# Single-residue replacements in a minibinder against a ferric uptake regulation protein

The target was the ferric uptake regulation protein from Clostridia.

Target sequence: MKKAQYKTRQLFEIEDFLKNNENKHVTVNDIILFFKEQGKNIGKATIYRHLERMVSDGIVHKYMLETGDSACFEYVESEDTHQVCFHCKCEKCGKLIHLKCSELSLIGEHLRDEHGFDIDHARTVFYGTCNECRE

Starting binder sequence: SNDEEIMENIFGEAMEAFYKLEAKNPTQKEREALVEKMKEKALKKLRKIGRIKEFIEFLEEILDELNEDSRQFAEALIEALKNN

Predicted starting complex, target first:
């Protein structure tokens, strides 16, 4: 009884955290820090179980990028189930930029429709130079 | 309980290692090596508390919560633990 109620509250707190950070890379460590700042301890297993369920339910996208140290997670807005997050990495400072861009989504649709190619968004990164690293 | 916390930490460490490896687009041999490594780490801790069977049951109970790639990893770990 007590454990079931506790898990339910933690699930809502994780979901709300993701909603409030949808334009940022959110990792398991970010979630741990969020709970610690409230004086709460949460186990990695509990976090992974909730995130895995949310990914299976389509509420959260999981990104396992070669350039990142760990997976990151993004809340999926119900209104826009076709818009996915794109990732850019600055080769000068190493920043990983998380962005939603309708023009990039249109390019993805074009590749599918005209060239028969589906982008693997969970693993795709554009490499380049960010504005801060340009003179 | 403390034993449940230990088992959850074992699982959490295994999942973190799995995600880090999968981010590198590993070969099947590398995936198998990770399963063996996580099995050995898990057995070290589980033998101290006498809970190997309970950890296997825990993994089996949570399989439905895992998406396909994570589920396959957990299933491989279960099989490796059963054949220790």

All structures and binding outcomes described here were predicted by computer, and none was measured.

1. Replacement of N with G at position 67 of the starting binder left predicted binding essentially unchanged. This loop residue had hydrogen-bonded to target E52 through both backbone and side chain. Glycine kept the backbone bond, and binder F58 came to rest against target R49. The asparagine side chain therefore appeared dispensable, but the starting sequence remained the working design.

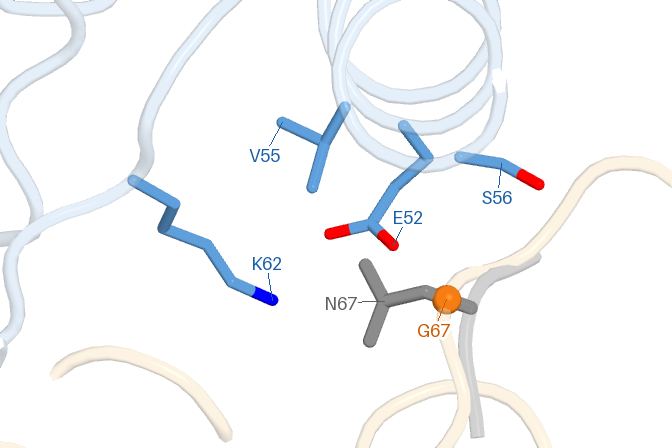
N to G at position 67, with the old side chain in gray, the new residue in orange and target E52, V55, S56 and K62 in blue. Only one of the repeated predictions is pictured each time, with dashes for its possible hydrogen bonds; a bond that most other predictions lack is treated as absent in the text.

2. S to K at position 70 produced a large predicted loss. The serine, in binder helix 4, had formed a hydrogen bond with target E52, and the mutant could not be placed reliably on the target. Although lysine can pair with glutamate, it was probably too long for a site occupied by a small hydroxyl group.

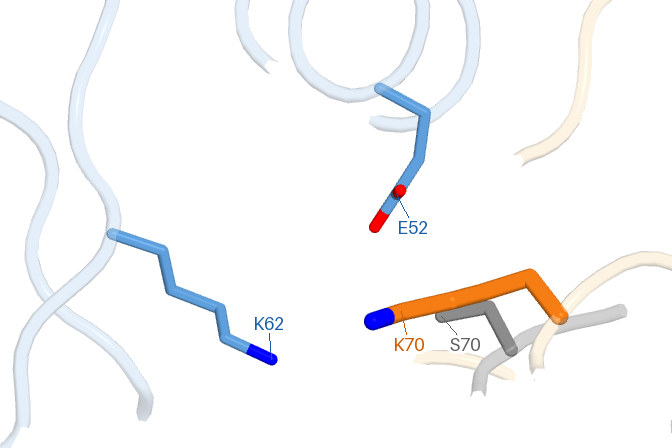
S to K at binder position 70, with target E52 and K62.

3. The mutant with E to V at position 65 scored below the working design. From helix 3, the glutamate had formed salt bridges with target R49 and R53, along with a backbone hydrogen bond to R53. Valine only grazed this area, and binder M15 lost its contact with target E52. A short, uncharged side chain seemed poorly matched to these arginines.

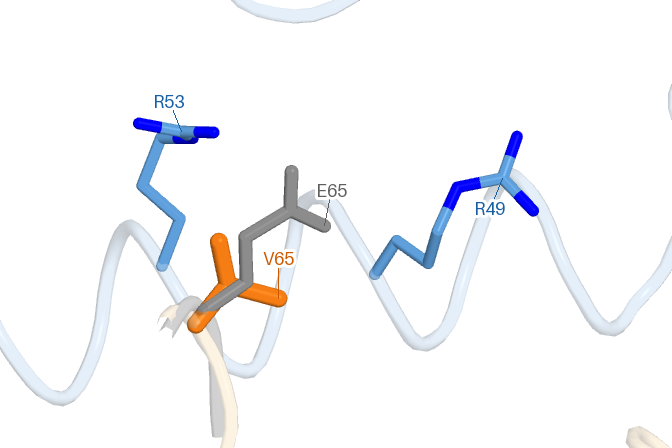
E to V at position 65, with target R49 and R53.

4. Predicted binding was much weaker with E to I at position 16. This helix 1 glutamate had paired with target K44 and lain against target Y48. With isoleucine, no dependable arrangement of the complex emerged, plausibly because a hydrocarbon side chain cannot balance the lysine's charge.

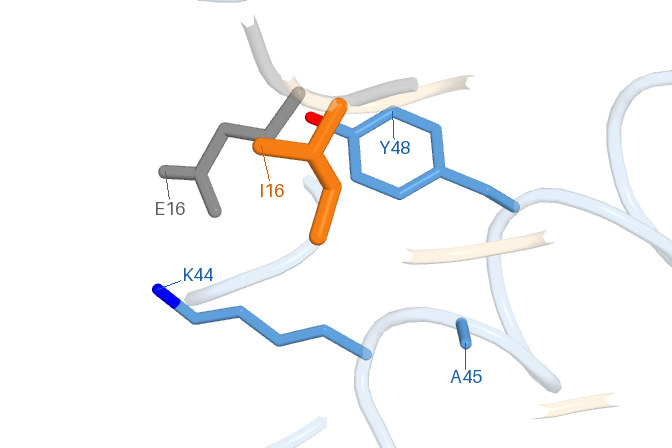
E to I at position 16, with target K44, A45 and Y48.

5. M to E at position 15 was computed to be highly unfavorable. The helix 1 methionine had rested against target Y48 and E52, whereas the mutant's binding mode was uncertain. The replacement probably both removed nonpolar packing and brought a repelling negative charge next to E52.

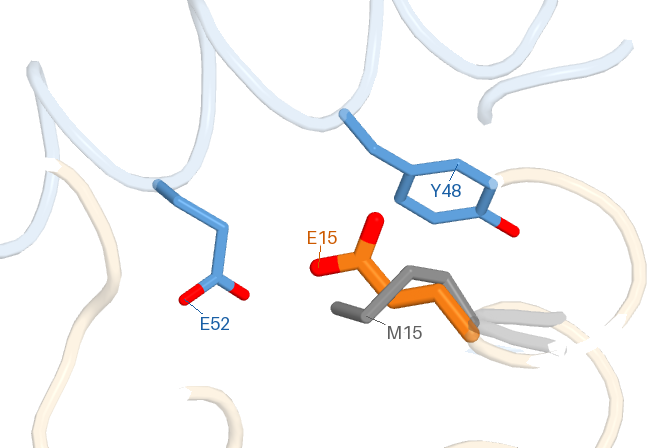
M to E at position 15, overlaid on the earlier design's pose, with target Y48 and E52.

6. N to H at position 25 gave a predicted gain, and this mutant became the working design. In the loop after helix 1, asparagine had both touched and hydrogen-bonded to target R123. Histidine kept the packing but showed no hydrogen bond in this model. Its flat ring may lie well against arginine, although the contacts alone did not explain the gain.

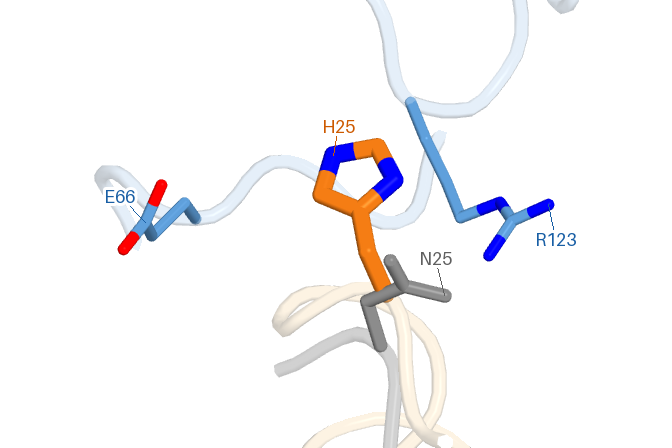
N to H at position 25, with target E66 and R123.

7. With G to D at position 12, predicted binding was sharply reduced. The helix 1 glycine had made only glancing contact with target K44 and Y48, and the mutant had no reliable placement. A carboxylate here may have been cut off from water or repelled by nearby binder E8 and E16.

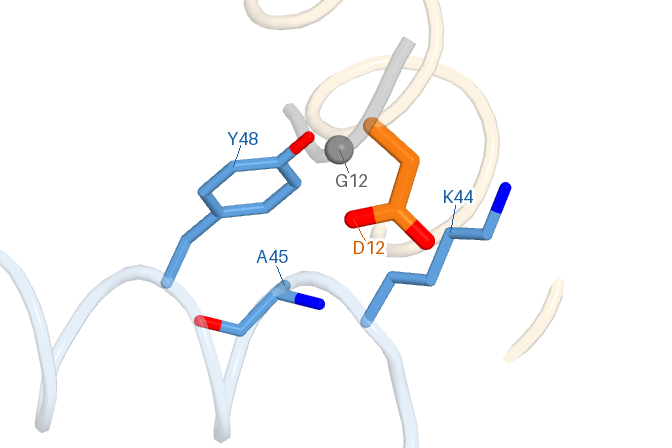
G to D at position 12, with target K44, A45 and Y48.

8. Replacing D with E at position 69 weakened predicted binding. The helix 4 aspartate had formed a salt bridge with target K62, despite lying near the similarly charged target E52. Glutamate lost that bridge and merely brushed target M64, while binder Y19 no longer packed against M64. Since the charge was conserved, side-chain length appeared to matter.

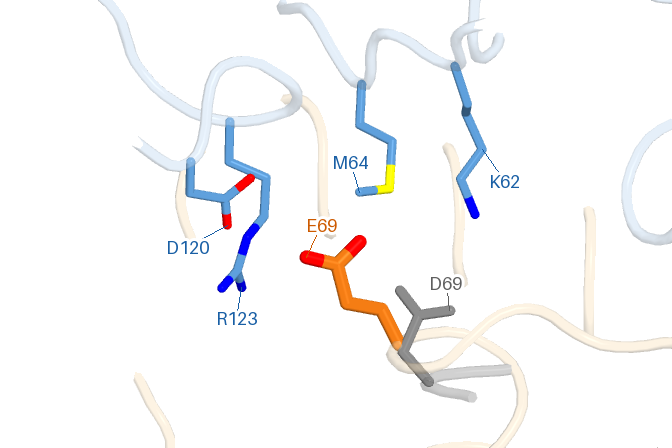
D to E at binder position 69, with target K62, M64, D120 and R123.

9. The mutant carrying E to W at position 16 scored far below the working design. Glutamate had supplied a salt bridge to target K44 and packing against target K44 and Y48; with tryptophan, the complex could not be modelled with confidence. Together with the isoleucine mutant, this suggested that hydrophobic surface could not substitute for the charge pair.

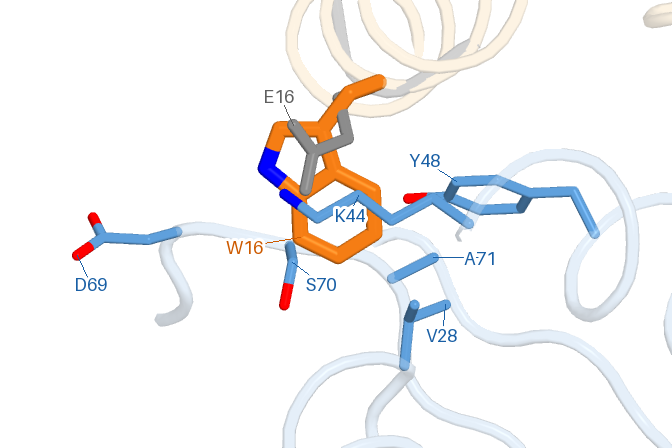
E to W at position 16, overlaid on the earlier design's pose, with target V28, K44, Y48, D69, S70 and A71.

10. A to G at position 23 made little difference to predicted binding and was not retained. Alanine, near the end of helix 1, had sat against target M64, whereas glycine only skimmed target M64, L65 and E66. The methyl group apparently contributed little.

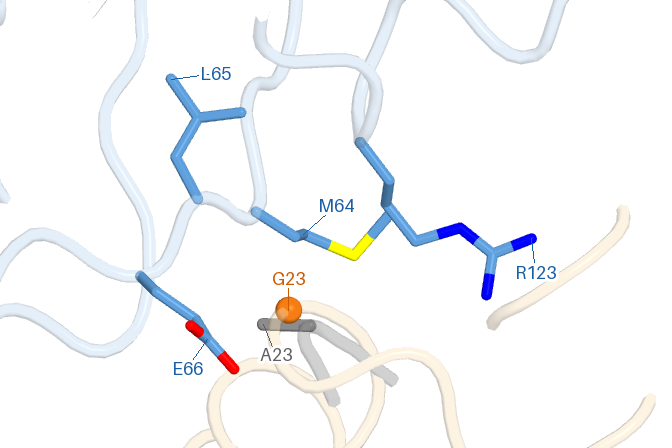
A to G at position 23, with target M64, L65, E66 and R123.

11. A large predicted loss followed E to I at position 22. The helix 1 glutamate had held target R123 through a salt bridge and a backbone hydrogen bond. Isoleucine made neither and leaned on target M64, which lost its contacts with binder Y19 and A23. Both the missing polar bonds and the disturbed packing probably contributed.

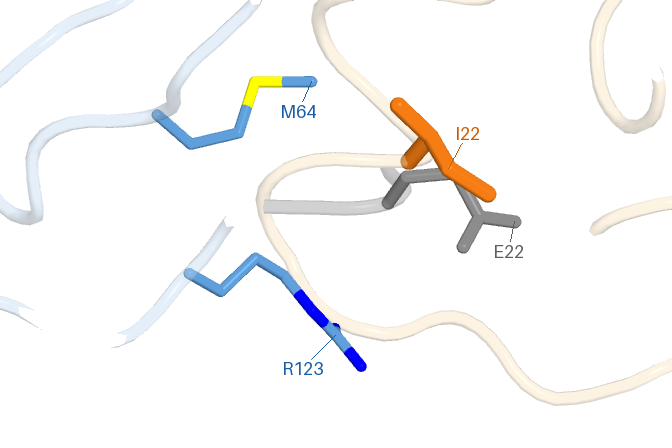
E to I at position 22, with target M64 and R123.

12. E to Y at position 22 was computed to be unfavorable. Tyrosine gave up the salt bridge to target R123 but preserved the backbone hydrogen bond, and binder H25 gained a hydrogen bond to the same arginine. These bonds may explain why the loss was smaller than with isoleucine. Both mutants pointed to a preference for negative charge here.

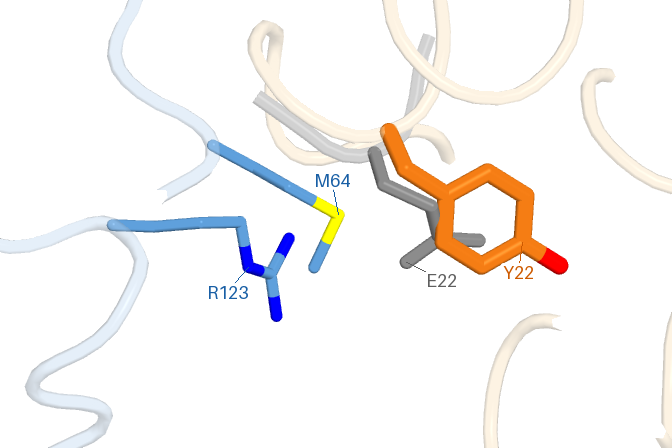
E to Y at position 22, with target M64 and R123.

13. Predicted binding was improved by N to A at position 67, which was carried forward. In the working design, the asparagine side chain had hydrogen-bonded to target E52 and K62 and touched target V55 and S56. Alanine kept the backbone bond to E52 and the contact with V55, while binder F11 gained contact with target R49. Glycine had been neutral in the starting background, so a methyl group may offer useful packing without the cost of burying an amide.

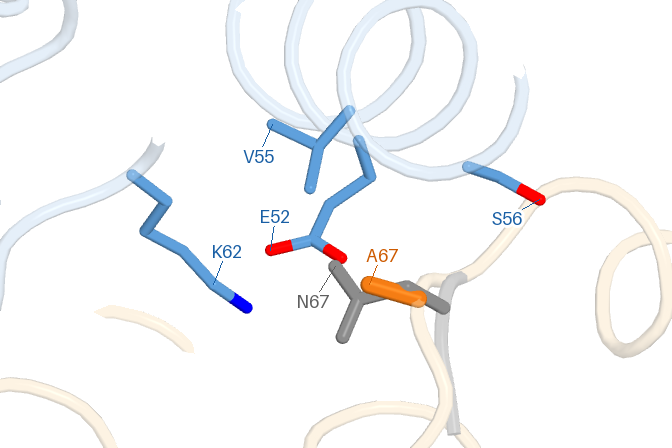
N to A at position 67, with target E52, V55, S56 and K62.

14. G to V at position 12 scored above the working design and was incorporated into it. Where glycine had scarcely reached the target, valine packed against target K44, A45 and Y48. Binder E16 gained a hydrogen bond to Y48 and binder A23 reached target E66, although binder M15 and Y19 lost contact with target Y48 and F73, respectively. Given the aspartate result, this space appeared to suit a compact nonpolar group.

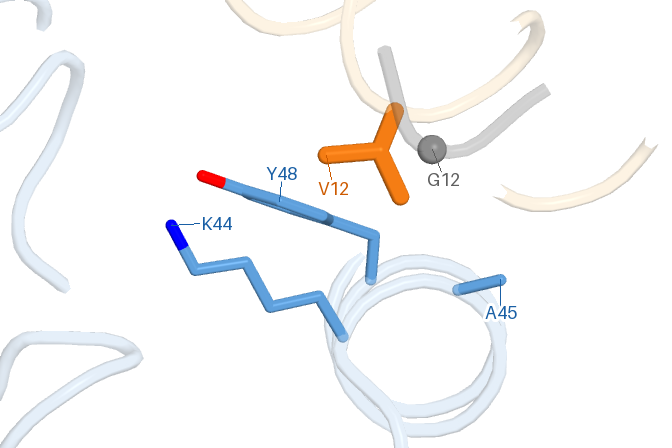
G to V at position 12, with target K44, A45 and Y48.

15. With F to Y at position 58, predicted binding was about the same, and the working design was kept. The helix 3 phenylalanine had lain against target R49, while tyrosine made only marginal contact with target A45 and R49. Neither the close ring contact nor the added hydroxyl seemed important.

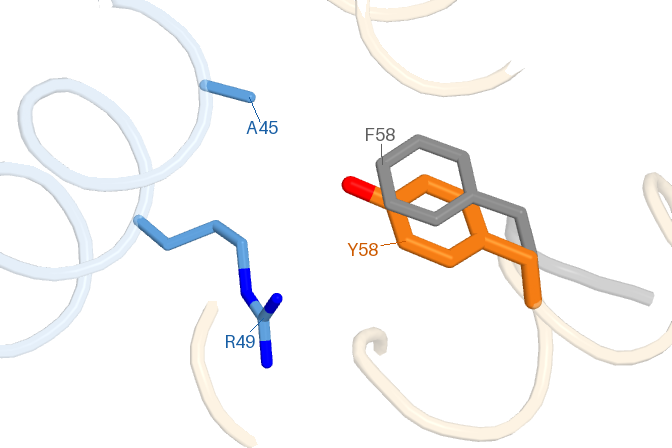
F to Y at position 58, with target A45 and R49.

16. A to I at position 74 was computed to be neutral and was not adopted. Neither residue at this helix 4 site made persistent contact with the target, which probably explained the tolerance. Binder F58 lost its packing against target R49 at no evident cost.

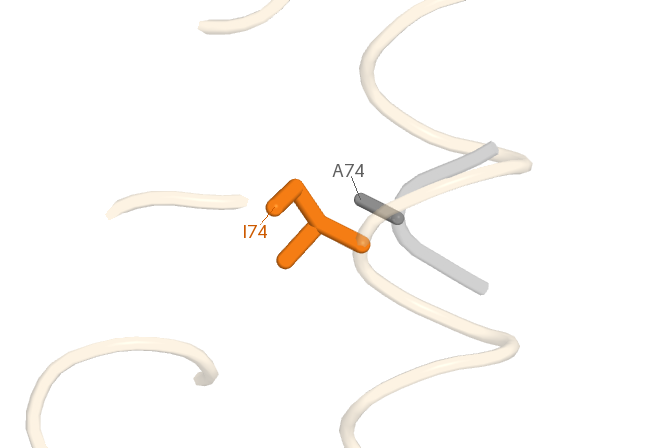
A to I at position 74, with no target residue near enough to be drawn.

17. Replacement of F with K at position 11 greatly reduced predicted binding. The helix 1 phenylalanine had packed against target A45 and R49, and the mutant gave no trustworthy binding orientation. Lysine probably sacrificed that broad nonpolar contact while placing a positive charge beside the arginine.

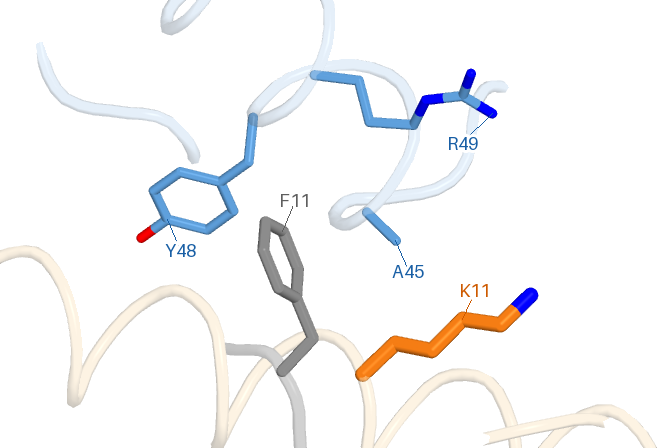
F to K at position 11, with target A45, Y48 and R49.

18. E to D at position 8 scored about level with the working design and was not carried forward. Both acidic residues touched target A45 from helix 1, so the shorter side chain appeared sufficient for this contact.

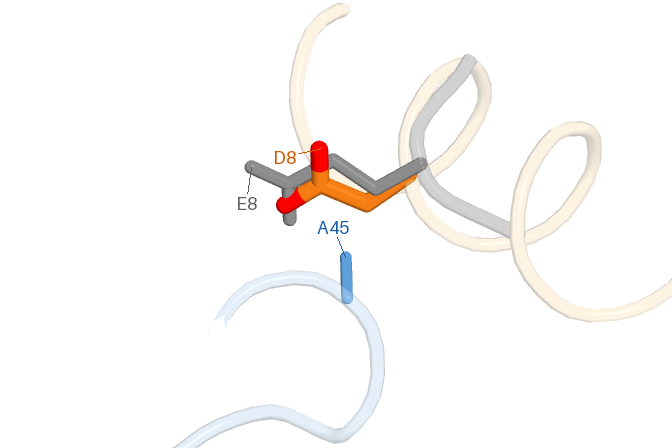
E to D at position 8, with target A45.

The best design overall combined G to V at position 12, N to H at position 25 and N to A at position 67. Its predicted binding was far stronger than that of the starting design, and its interface was modelled with confidence.

Final binder sequence: SNDEEIMENIFVEAMEAFYKLEAKHPTQKEREALVEKMKEKALKKLRKIGRIKEFIEFLEEILDELAEDSRQFAEALIEALKNN

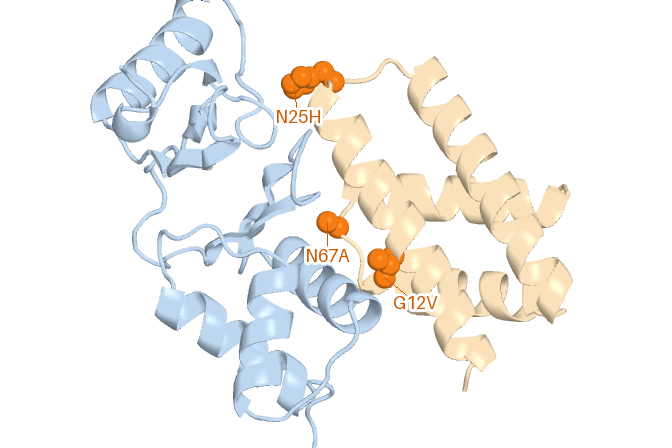
The final complex, with the target in pale blue, the binder in pale orange and the side chains that differ from the start as orange spheres.

Overall, the predictions favored a nonpolar face on binder helix 1 against the target helix bearing K44, A45, Y48, R49 and E52: an aromatic ring at position 11, valine at 12 and methionine at 15. Charged replacements at these positions gave large predicted losses. Binder Y19 also packed broadly and hydrogen-bonded to target E52, but was never varied.

Around this face, the predictions favored acidic binder residues opposite basic target residues: E16 with K44, E22 with R123, E65 with R49 and D69 with K62. They argued against uncharged replacements at 16, 22 and 65, and against a longer acid at 69. Small side chains were preferred near target E52, with alanine at binder position 67 and serine rather than lysine at 70. Histidine was favored at 25, where it both packed against and hydrogen-bonded to target R123 in the final model. Binder positions 8, 23, 58 and 74 tolerated the replacements tried, without predicted benefit.